Tuning a nanobody against O67189

A phenylalanine near the N terminus of the target, UniProt protein O67189, lies in a largely helical site that mixes leucines with lysines and an arginine. All structures and binding effects here come from computation, and only experiments could confirm them.

Target sequence: METTIFQFQKTFFTKPPKERVFVLHGEEQYLIRTFLSKLKEKYGENYTVLWGDEISEEEFYTALSETSIFGGSKEKAVVIYNFGDFLKKLGRKKKEKERLIKVLRNVKSNYVFIVYDAKLQKQELSSEPLKSVASFGGIVVANRLSKERIKQLVLKKFKEKGINVENDALEYLLQLTGYNLMELKLEVEKLIDYASEKKILTLDEVKRVAFSVSENVNVFEFVDLLLLKDYEKALKVLDSLISFGIHPLQIMKILSSYALKLYTLKRLEEKGEDLNKAMESVGIKNNFLKMKFKSYLKANSKEDLKNLILSLQRIDAFSKLYFQDTVQLLRDFLTSRLEREVVKNTSHGG

Starting nanobody: QVQLQESGGGLVQPGGSLRLSCAASGFTFSSYDMSWVRQAPGEGREWVSSISDSGGYTYYADSVKGRFTIARDNVKNTLYLLMDSLKSDDTAVYYCAKEDYDWDFSGSFDYWGQGTQVTVSS

The two are predicted to dock like this:
């Protein structure tokens, strides 16, 4: 059986299928997480998670072969992550793969969900044991939603509450979140609360209220503050990013990308290139980003950007070669820049 | 505005065949799953078949599996139901329905056609 996660979710919770073993995979991982959240709510204490990289063969087969006799009439939902790592533990012996397939085929009392964190290729789905699972169980795919479908979902939510959202405000929200469904759900709920009495949302209001917690958007706030030389606020945002669990290498990647683009734009300006065309040549096509980059270019000299790039290269090198804490190195950099700004201002004012 | 317009119904003998069509307009047809739902006299509505937005996945109620085929043409914005081996139990008004999803992705039908009558009678 092969199906989409939309159809599978509809039928599983109302008229469960006869099949007991399912593979969940796809590009839209939020849909898989939403399904598993509903599954956990339905099964409660009978919801079991197995980590294929941590579990032994004996624990795996015990979890799958538990009978309703010991748990009464209660069926269980067994969710398996990192199944590829479990397969590596089994090795290449065909007897072990045949045993695994036999155990999976004979699941009677429980449901088993083999969860992948990406979309599987045809080659992977055609290999054992997944080929056999497709025969006696099911393959469930979570395909990416179109941007148009996501836009209509957002519009539907605002319409249900009688809220008119301006087109530029909507486009800003979609771009801010990168069409990320988890973030969009949270921000739309906040915006609905904000506009509950006014019933209209403008671009300026969305800019004030909407906040992205995605690692990319939060990191852009930090980069914005740093490039505009607001080092005190940048330090506060950095601490917030780390407390939310944002990986410091993501911060370094985005900051380095922006610094390199800005340096390139300075060089193109020196050669007489039109700034708008230059921005498009380095991948900056959005009018909002063009506006931000114009501000960054005004705030930073070519020498400022060169020194920033060199500092980031040193931070990256020390993190990798000496296993030093990337976050602390970045804090030390910002603290040093903040102290230089204070000295500069007091010596000129003073 | 969303519009769904069914056609192709009629009277047919048991064992016969019919092809239903549904012309869609007022929305991006290729972005939505579509379904056929039927309603027999005095009965509630019964889901018959669904097809994914791309047409790559098809689903059937057990009562029609093997006899009915759902298809879509995303260029012509048209949904089809090919019905073979028709039985008296298939007598119903057949509706084309556009699927919609909430944030928890529970499915519902937000727009329906007017329906087309299918009567299977000896």

Numbering runs sequentially along each chain, without an antibody scheme. Each mutant is made from and compared with the parent sequence, the best binder so far.

1. The binder's CDR1 residues Ser31 and Tyr32 touch target Arg149, while Tyr59 in CDR2 hydrogen-bonds to target Thr3 and Thr4. What follows from Ser31 to Glu, Tyr32 to Trp and Tyr59 to Ser? The mutant ranks worse. Its pose is too uncertain to assign contacts; losing Tyr59's hydrogen bonds may contribute, but no mutation is isolated.

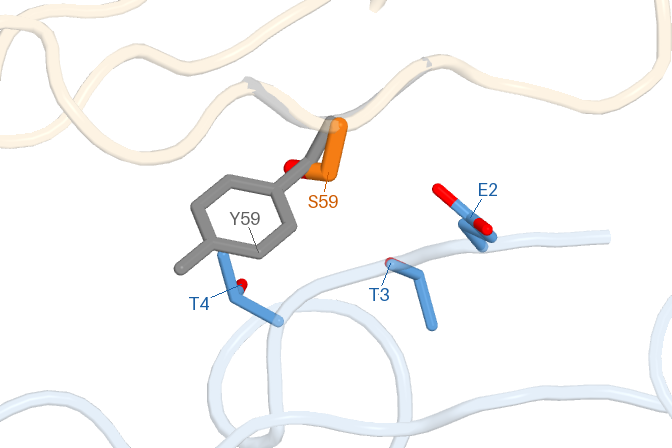
Tyr59 to Ser near target Glu2, Thr3 and Thr4 (blue), old side chain gray and new orange, with the old binder overlaid on the new pose. Throughout, dashed lines are the polar contacts of just the one model drawn; the text goes by what most predictions agree on, which may be fewer bonds.

2. In CDR2, Ser50 grazes target Gln7 and Lys10, and Tyr57 lies against target Glu2, Thr3, Thr4 and Val141; CDR3's Ser108 and Tyr111 lack steady contacts. How do Ser50 to Tyr, Tyr57 to Ser, Ser108 to Tyr and Tyr111 to His fare? The modelled interface improves greatly, and all four are kept. Tyr50 rests on target Thr4 and hydrogen-bonds to Asn143, while Ser57 and Tyr108 touch lightly and His111 stays free. Binder Asp33 gains a salt bridge to target Arg149. Tyr50 plausibly fills space that serine cannot, though the credit belongs to the set.

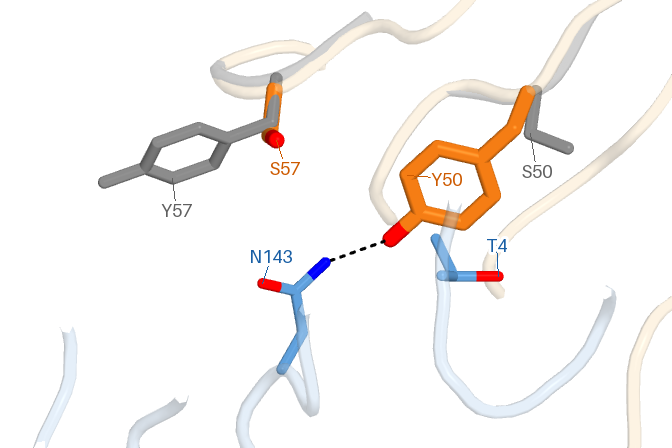
Tyr57 to Ser and Ser50 to Tyr near target Thr4 and Asn143, with the binders overlaid.

3. Binder Ser57 brushes target Asn143, and Gly107 in CDR3 skims target Phe6, Gln9 and Lys10. What do Ser57 to Glu and Gly107 to Ala bring? They are predicted to diminish binding sharply. Glu57 forms a salt bridge with target Lys119, and Ala107 settles against target Phe6 and Lys10. These favorable-looking contacts do not explain the result.

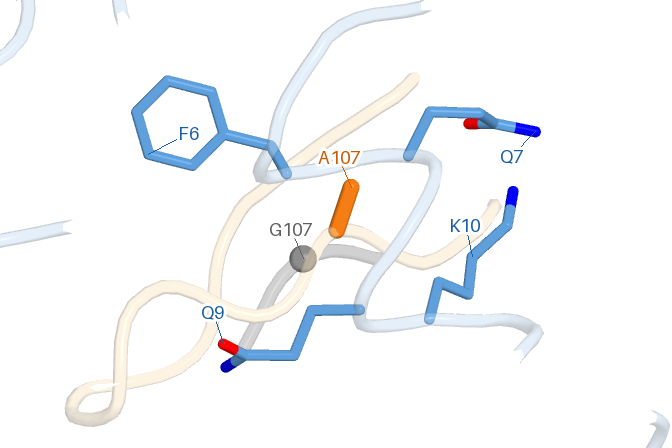
Gly107 to Ala beside target Phe6, Gln7, Gln9 and Lys10.

4. Binder Tyr50 contacts target Thr4 and Asn143, with Ser57 also near Asn143. What happens with Tyr50 to Ser and Ser57 to His? This mutant ranks far worse. No reliable pose emerges, so the cost of losing the tyrosine's ring and hydrogen bond can only be inferred.

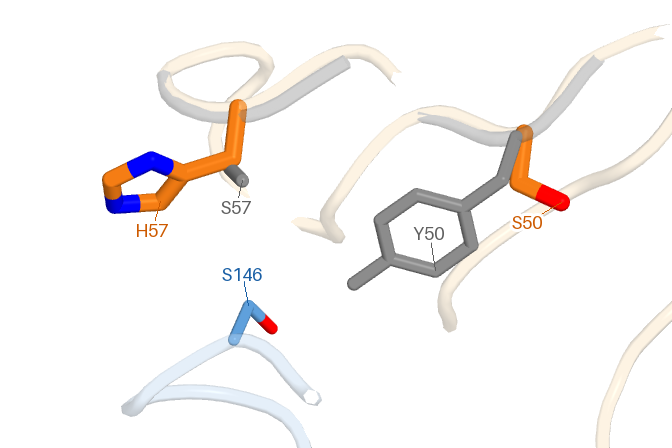
Tyr50 to Ser and Ser57 to His with target Ser146, the binders overlaid.

5. Glu99 in CDR3 leans on target Phe6. Does Glu99 to Met matter? It is expected to hurt. Methionine still meets Phe6, but binder Asp33 loses its salt bridge to target Arg149. An acid may suit this basic neighborhood better than a neutral side chain.

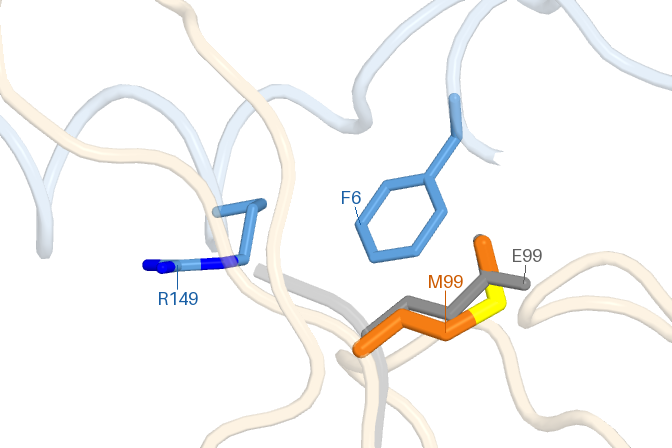
Glu99 to Met with target Phe6 and Arg149.

6. Ser106 in CDR3 hydrogen-bonds to target Lys38, while binder Tyr50 and Ser57 adjoin target Asn143. What if Ser106 to Asp accompanies Tyr50 to Ser and Ser57 to His? The modelled interface deteriorates badly. Asp106 pairs with Lys38 and His57 lies on target Glu2 and Thr4, but Ser50 makes only glancing contact. The new salt bridge apparently cannot offset the CDR2 changes.

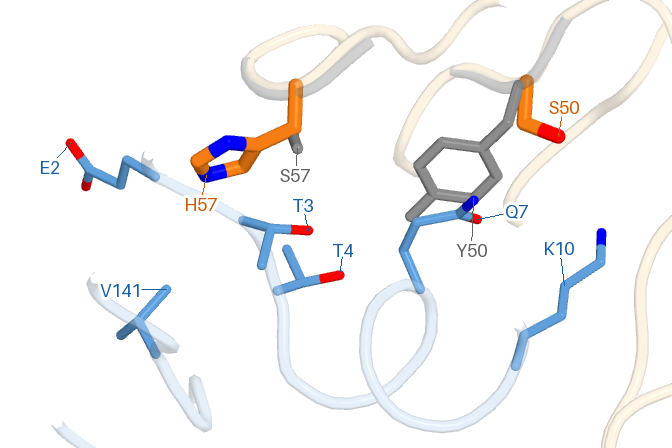
Ser57 to His and Tyr50 to Ser near target Glu2, Thr4, Gln7 and Lys10, with the binders overlaid.

7. In CDR3, Tyr101 touches target Phe6, Leu31, Leu145 and Arg149, Ser106 bonds to target Lys38, and Gly107 skims the surface. Where do Tyr101 to Phe, Ser106 to Thr and Gly107 to Ala lead? The mutant ranks better and becomes the parent sequence. Phe101 trades target Leu31 for Leu153, Thr106 loses the hydrogen bond, and Ala107 fits against target Phe6 and Lys10, its backbone bonding to Gln9. Dropping the ring's hydroxyl may suit this greasy patch. Ala107 also appeared in mutant 3, so its value is uncertain.

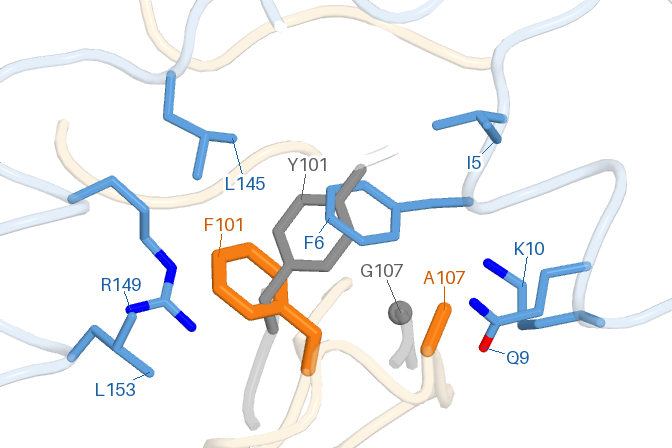
Tyr101 to Phe and Gly107 to Ala among target Phe6, Gln9, Lys10, Leu145 and Leu153.

8. Ser52 in CDR2 has no steady partner, Ser57 brushes target Asn143, and Asp100 in CDR3 bridges target Arg149 and Lys156. What comes of Ser52 to His, Ser57 to Glu and Asp100 to Glu? The ranking hardly moves, and the parent sequence stays. His52 meets Asn143 and Glu57 pairs with target Lys119, but Glu100 gives up Lys156. Gains and losses may cancel.

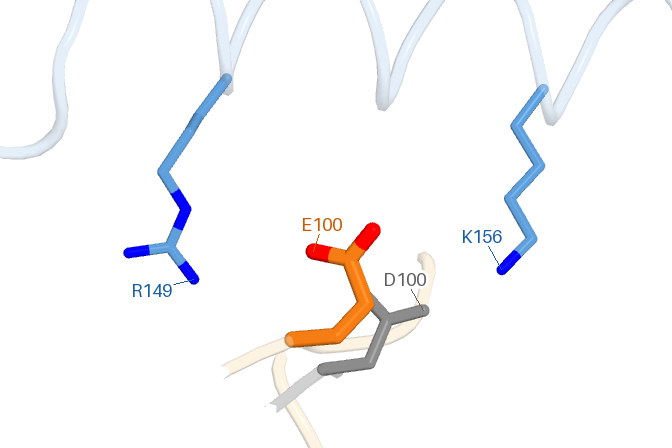
Asp100 to Glu with target Arg149 and Lys156.

9. Starting from those same contacts, how do Ser57 to Glu and Asp100 to Glu perform alone? Predicted binding is essentially unchanged, and neither is kept. Glu57 again reaches target Lys119, and Glu100 holds only target Arg149. The comparison suggests that His52 added little.

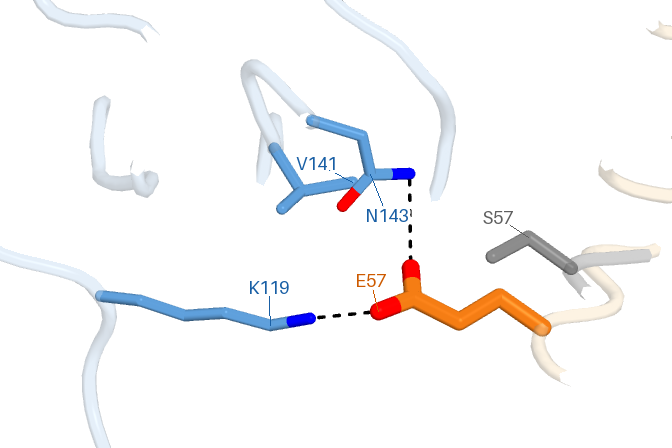
Ser57 to Glu with target Lys119, Val141 and Asn143.

10. Binder Tyr32 rests on target Arg149, and Ala107 on target Phe6 and Lys10. What is the effect of Tyr32 to Trp with Ala107 to Glu? The pair is expected to hurt severely. Trp32 retains Arg149, whereas Glu107 has no lasting contact. Glutamate may be too large or polar for alanine's niche, although the tryptophan could share the blame.

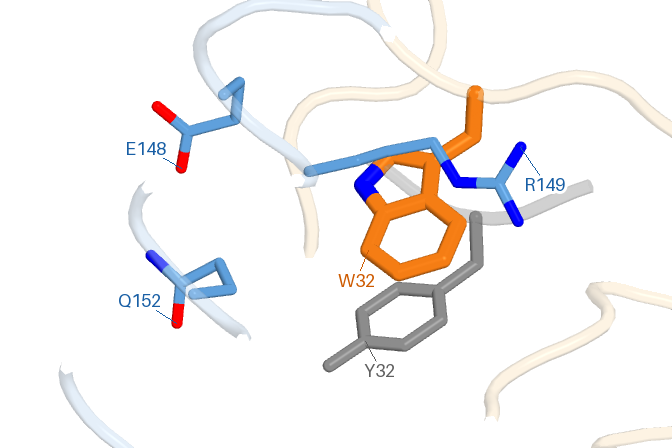
Tyr32 to Trp beside target Glu148, Arg149 and Gln152.

11. Binder Ser57 grazes target Asn143, Lys98 at the base of CDR3 has no steady partner, and Phe101 occupies the patch around target Phe6. How about Ser57 to Glu, Lys98 to Arg and Phe101 to Tyr? Together they rank far worse. Glu57 finds target Lys119, Arg98 stays unengaged, and Tyr101 keeps phenylalanine's neighbors. Burying a hydroxyl could be costly, consistent with mutant 7, but neither mutant isolates it.

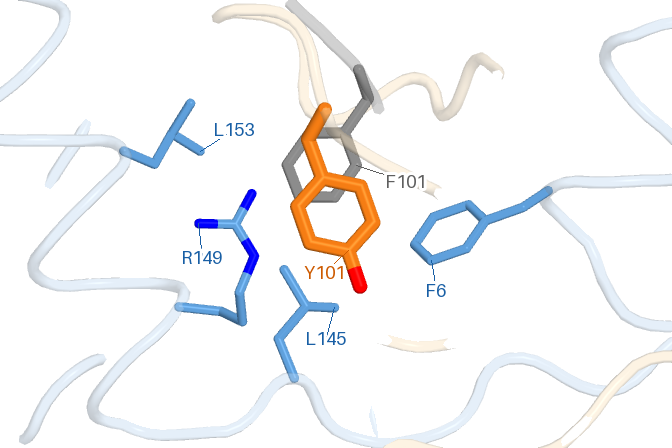
Phe101 to Tyr among target Phe6, Leu145, Arg149 and Leu153.

12. Asp33 in CDR1 now lacks a steady contact, while Asp100 bridges target Arg149 and Lys156. What results from Asp33 to Glu and Asp100 to Glu? The mutant ranks about level and is set aside. Both glutamates pair with Arg149, so the new bridge from Glu33 may balance the one lost to Lys156.

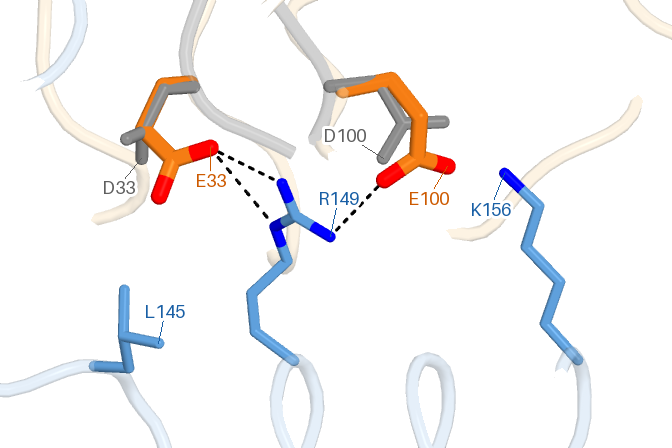
Asp100 to Glu and Asp33 to Glu with target Leu145, Arg149 and Lys156.

13. Asp62 in the binder's framework just reaches target Met1. What does Asp62 to Arg do? It is predicted to boost binding slightly and is carried forward. Arg62 lies along Met1, forms a salt bridge with target Glu19, and hydrogen-bonds to the target backbone at Ser135 and Gly137. Its length and positive charge probably suit this acidic edge.

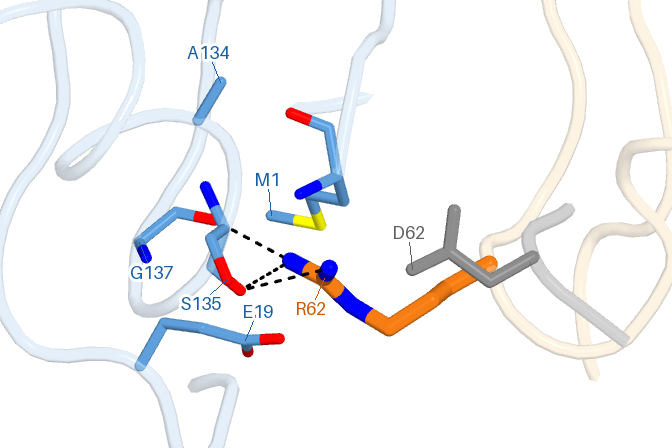
Asp62 to Arg with target Met1, Glu19, Ser135 and Gly137.

14. In CDR3, Trp103 nestles among target Leu153, Val154, Lys157, Lys185, Val188 and Glu189, and Phe105 among target Phe6, Tyr30, Leu31, Leu153 and Leu181. How do Trp103 to Gln and Phe105 to Met fare? Predicted binding diminishes steeply. The binder cannot be placed with confidence. Flexible side chains probably fill these hollows less well than broad rings, though the two effects cannot be separated.

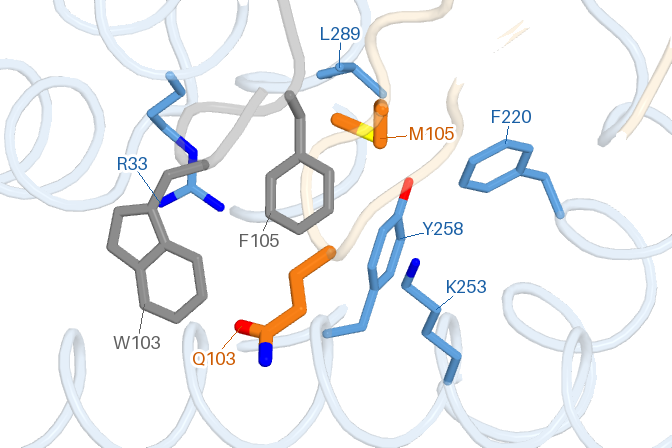
Phe105 to Met and Trp103 to Gln with target Arg33, Phe220, Lys253, Tyr258 and Leu289, the binders overlaid.

15. Binder Arg62 engages target Met1 and Glu19, while Lys98 has no steady contact. What follows from Arg62 to Asp and Lys98 to Arg? The modelled interface deteriorates. Asp62 still touches Met1 but puts its negative charge near Glu19. Repulsion would fit mutant 13, and Arg98, though without a target partner, may also contribute.

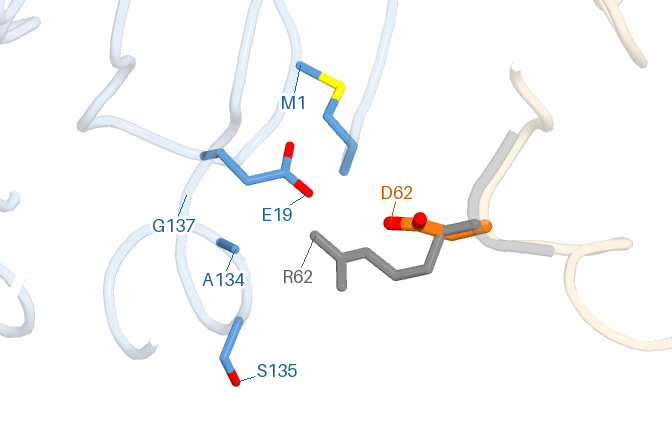
Arg62 to Asp with target Met1, Glu19, Ser135 and Gly137.

The best design is mutant 13, which ranks far better than the start and has a confidently predicted interface. It carries Ser50 to Tyr, Tyr57 to Ser, Asp62 to Arg, Tyr101 to Phe, Ser106 to Thr, Gly107 to Ala, Ser108 to Tyr and Tyr111 to His.

Final sequence: QVQLQESGGGLVQPGGSLRLSCAASGFTFSSYDMSWVRQAPGEGREWVSYISDSGGSTYYARSVKGRFTIARDNVKNTLYLLMDSLKSDDTAVYYCAKEDFDWDFTAYFDHWGQGTQVTVSS

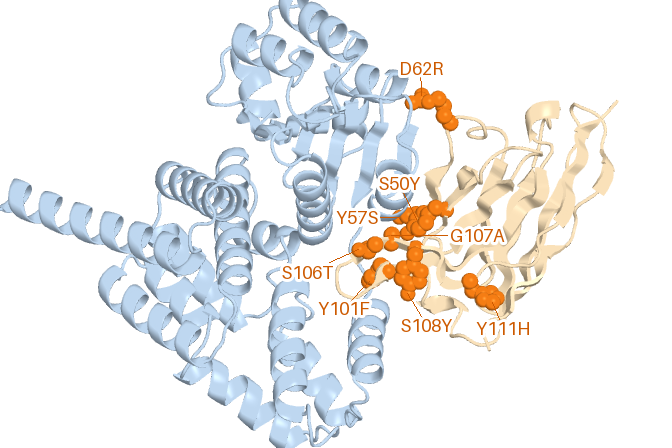
The final complex, target pale blue and binder pale orange, with side chains that differ from the start as orange spheres.

The predictions favor an aromatic CDR3, with Phe101, Trp103 and Phe105 covering the hydrophobic surface around target Phe6 and Leu153, and a small Ala107 alongside. Around that core they favor matched charges: binder Glu99 for target Lys10, Asp100 for target Arg149 and Lys156, and, more modestly, Arg62 for target Glu19. Binder Tyr50 and Tyr59 cover the target's N-terminal strand.

They disfavor methionine at binder position 99 and aspartate at 62. On the evidence of combined mutations, they also argue against stripping the rings from 50, 59, 103 or 105, restoring the hydroxyl at 101, or placing glutamate at 107. An extra salt bridge, as from position 57 or 106, is no assurance of better predicted binding.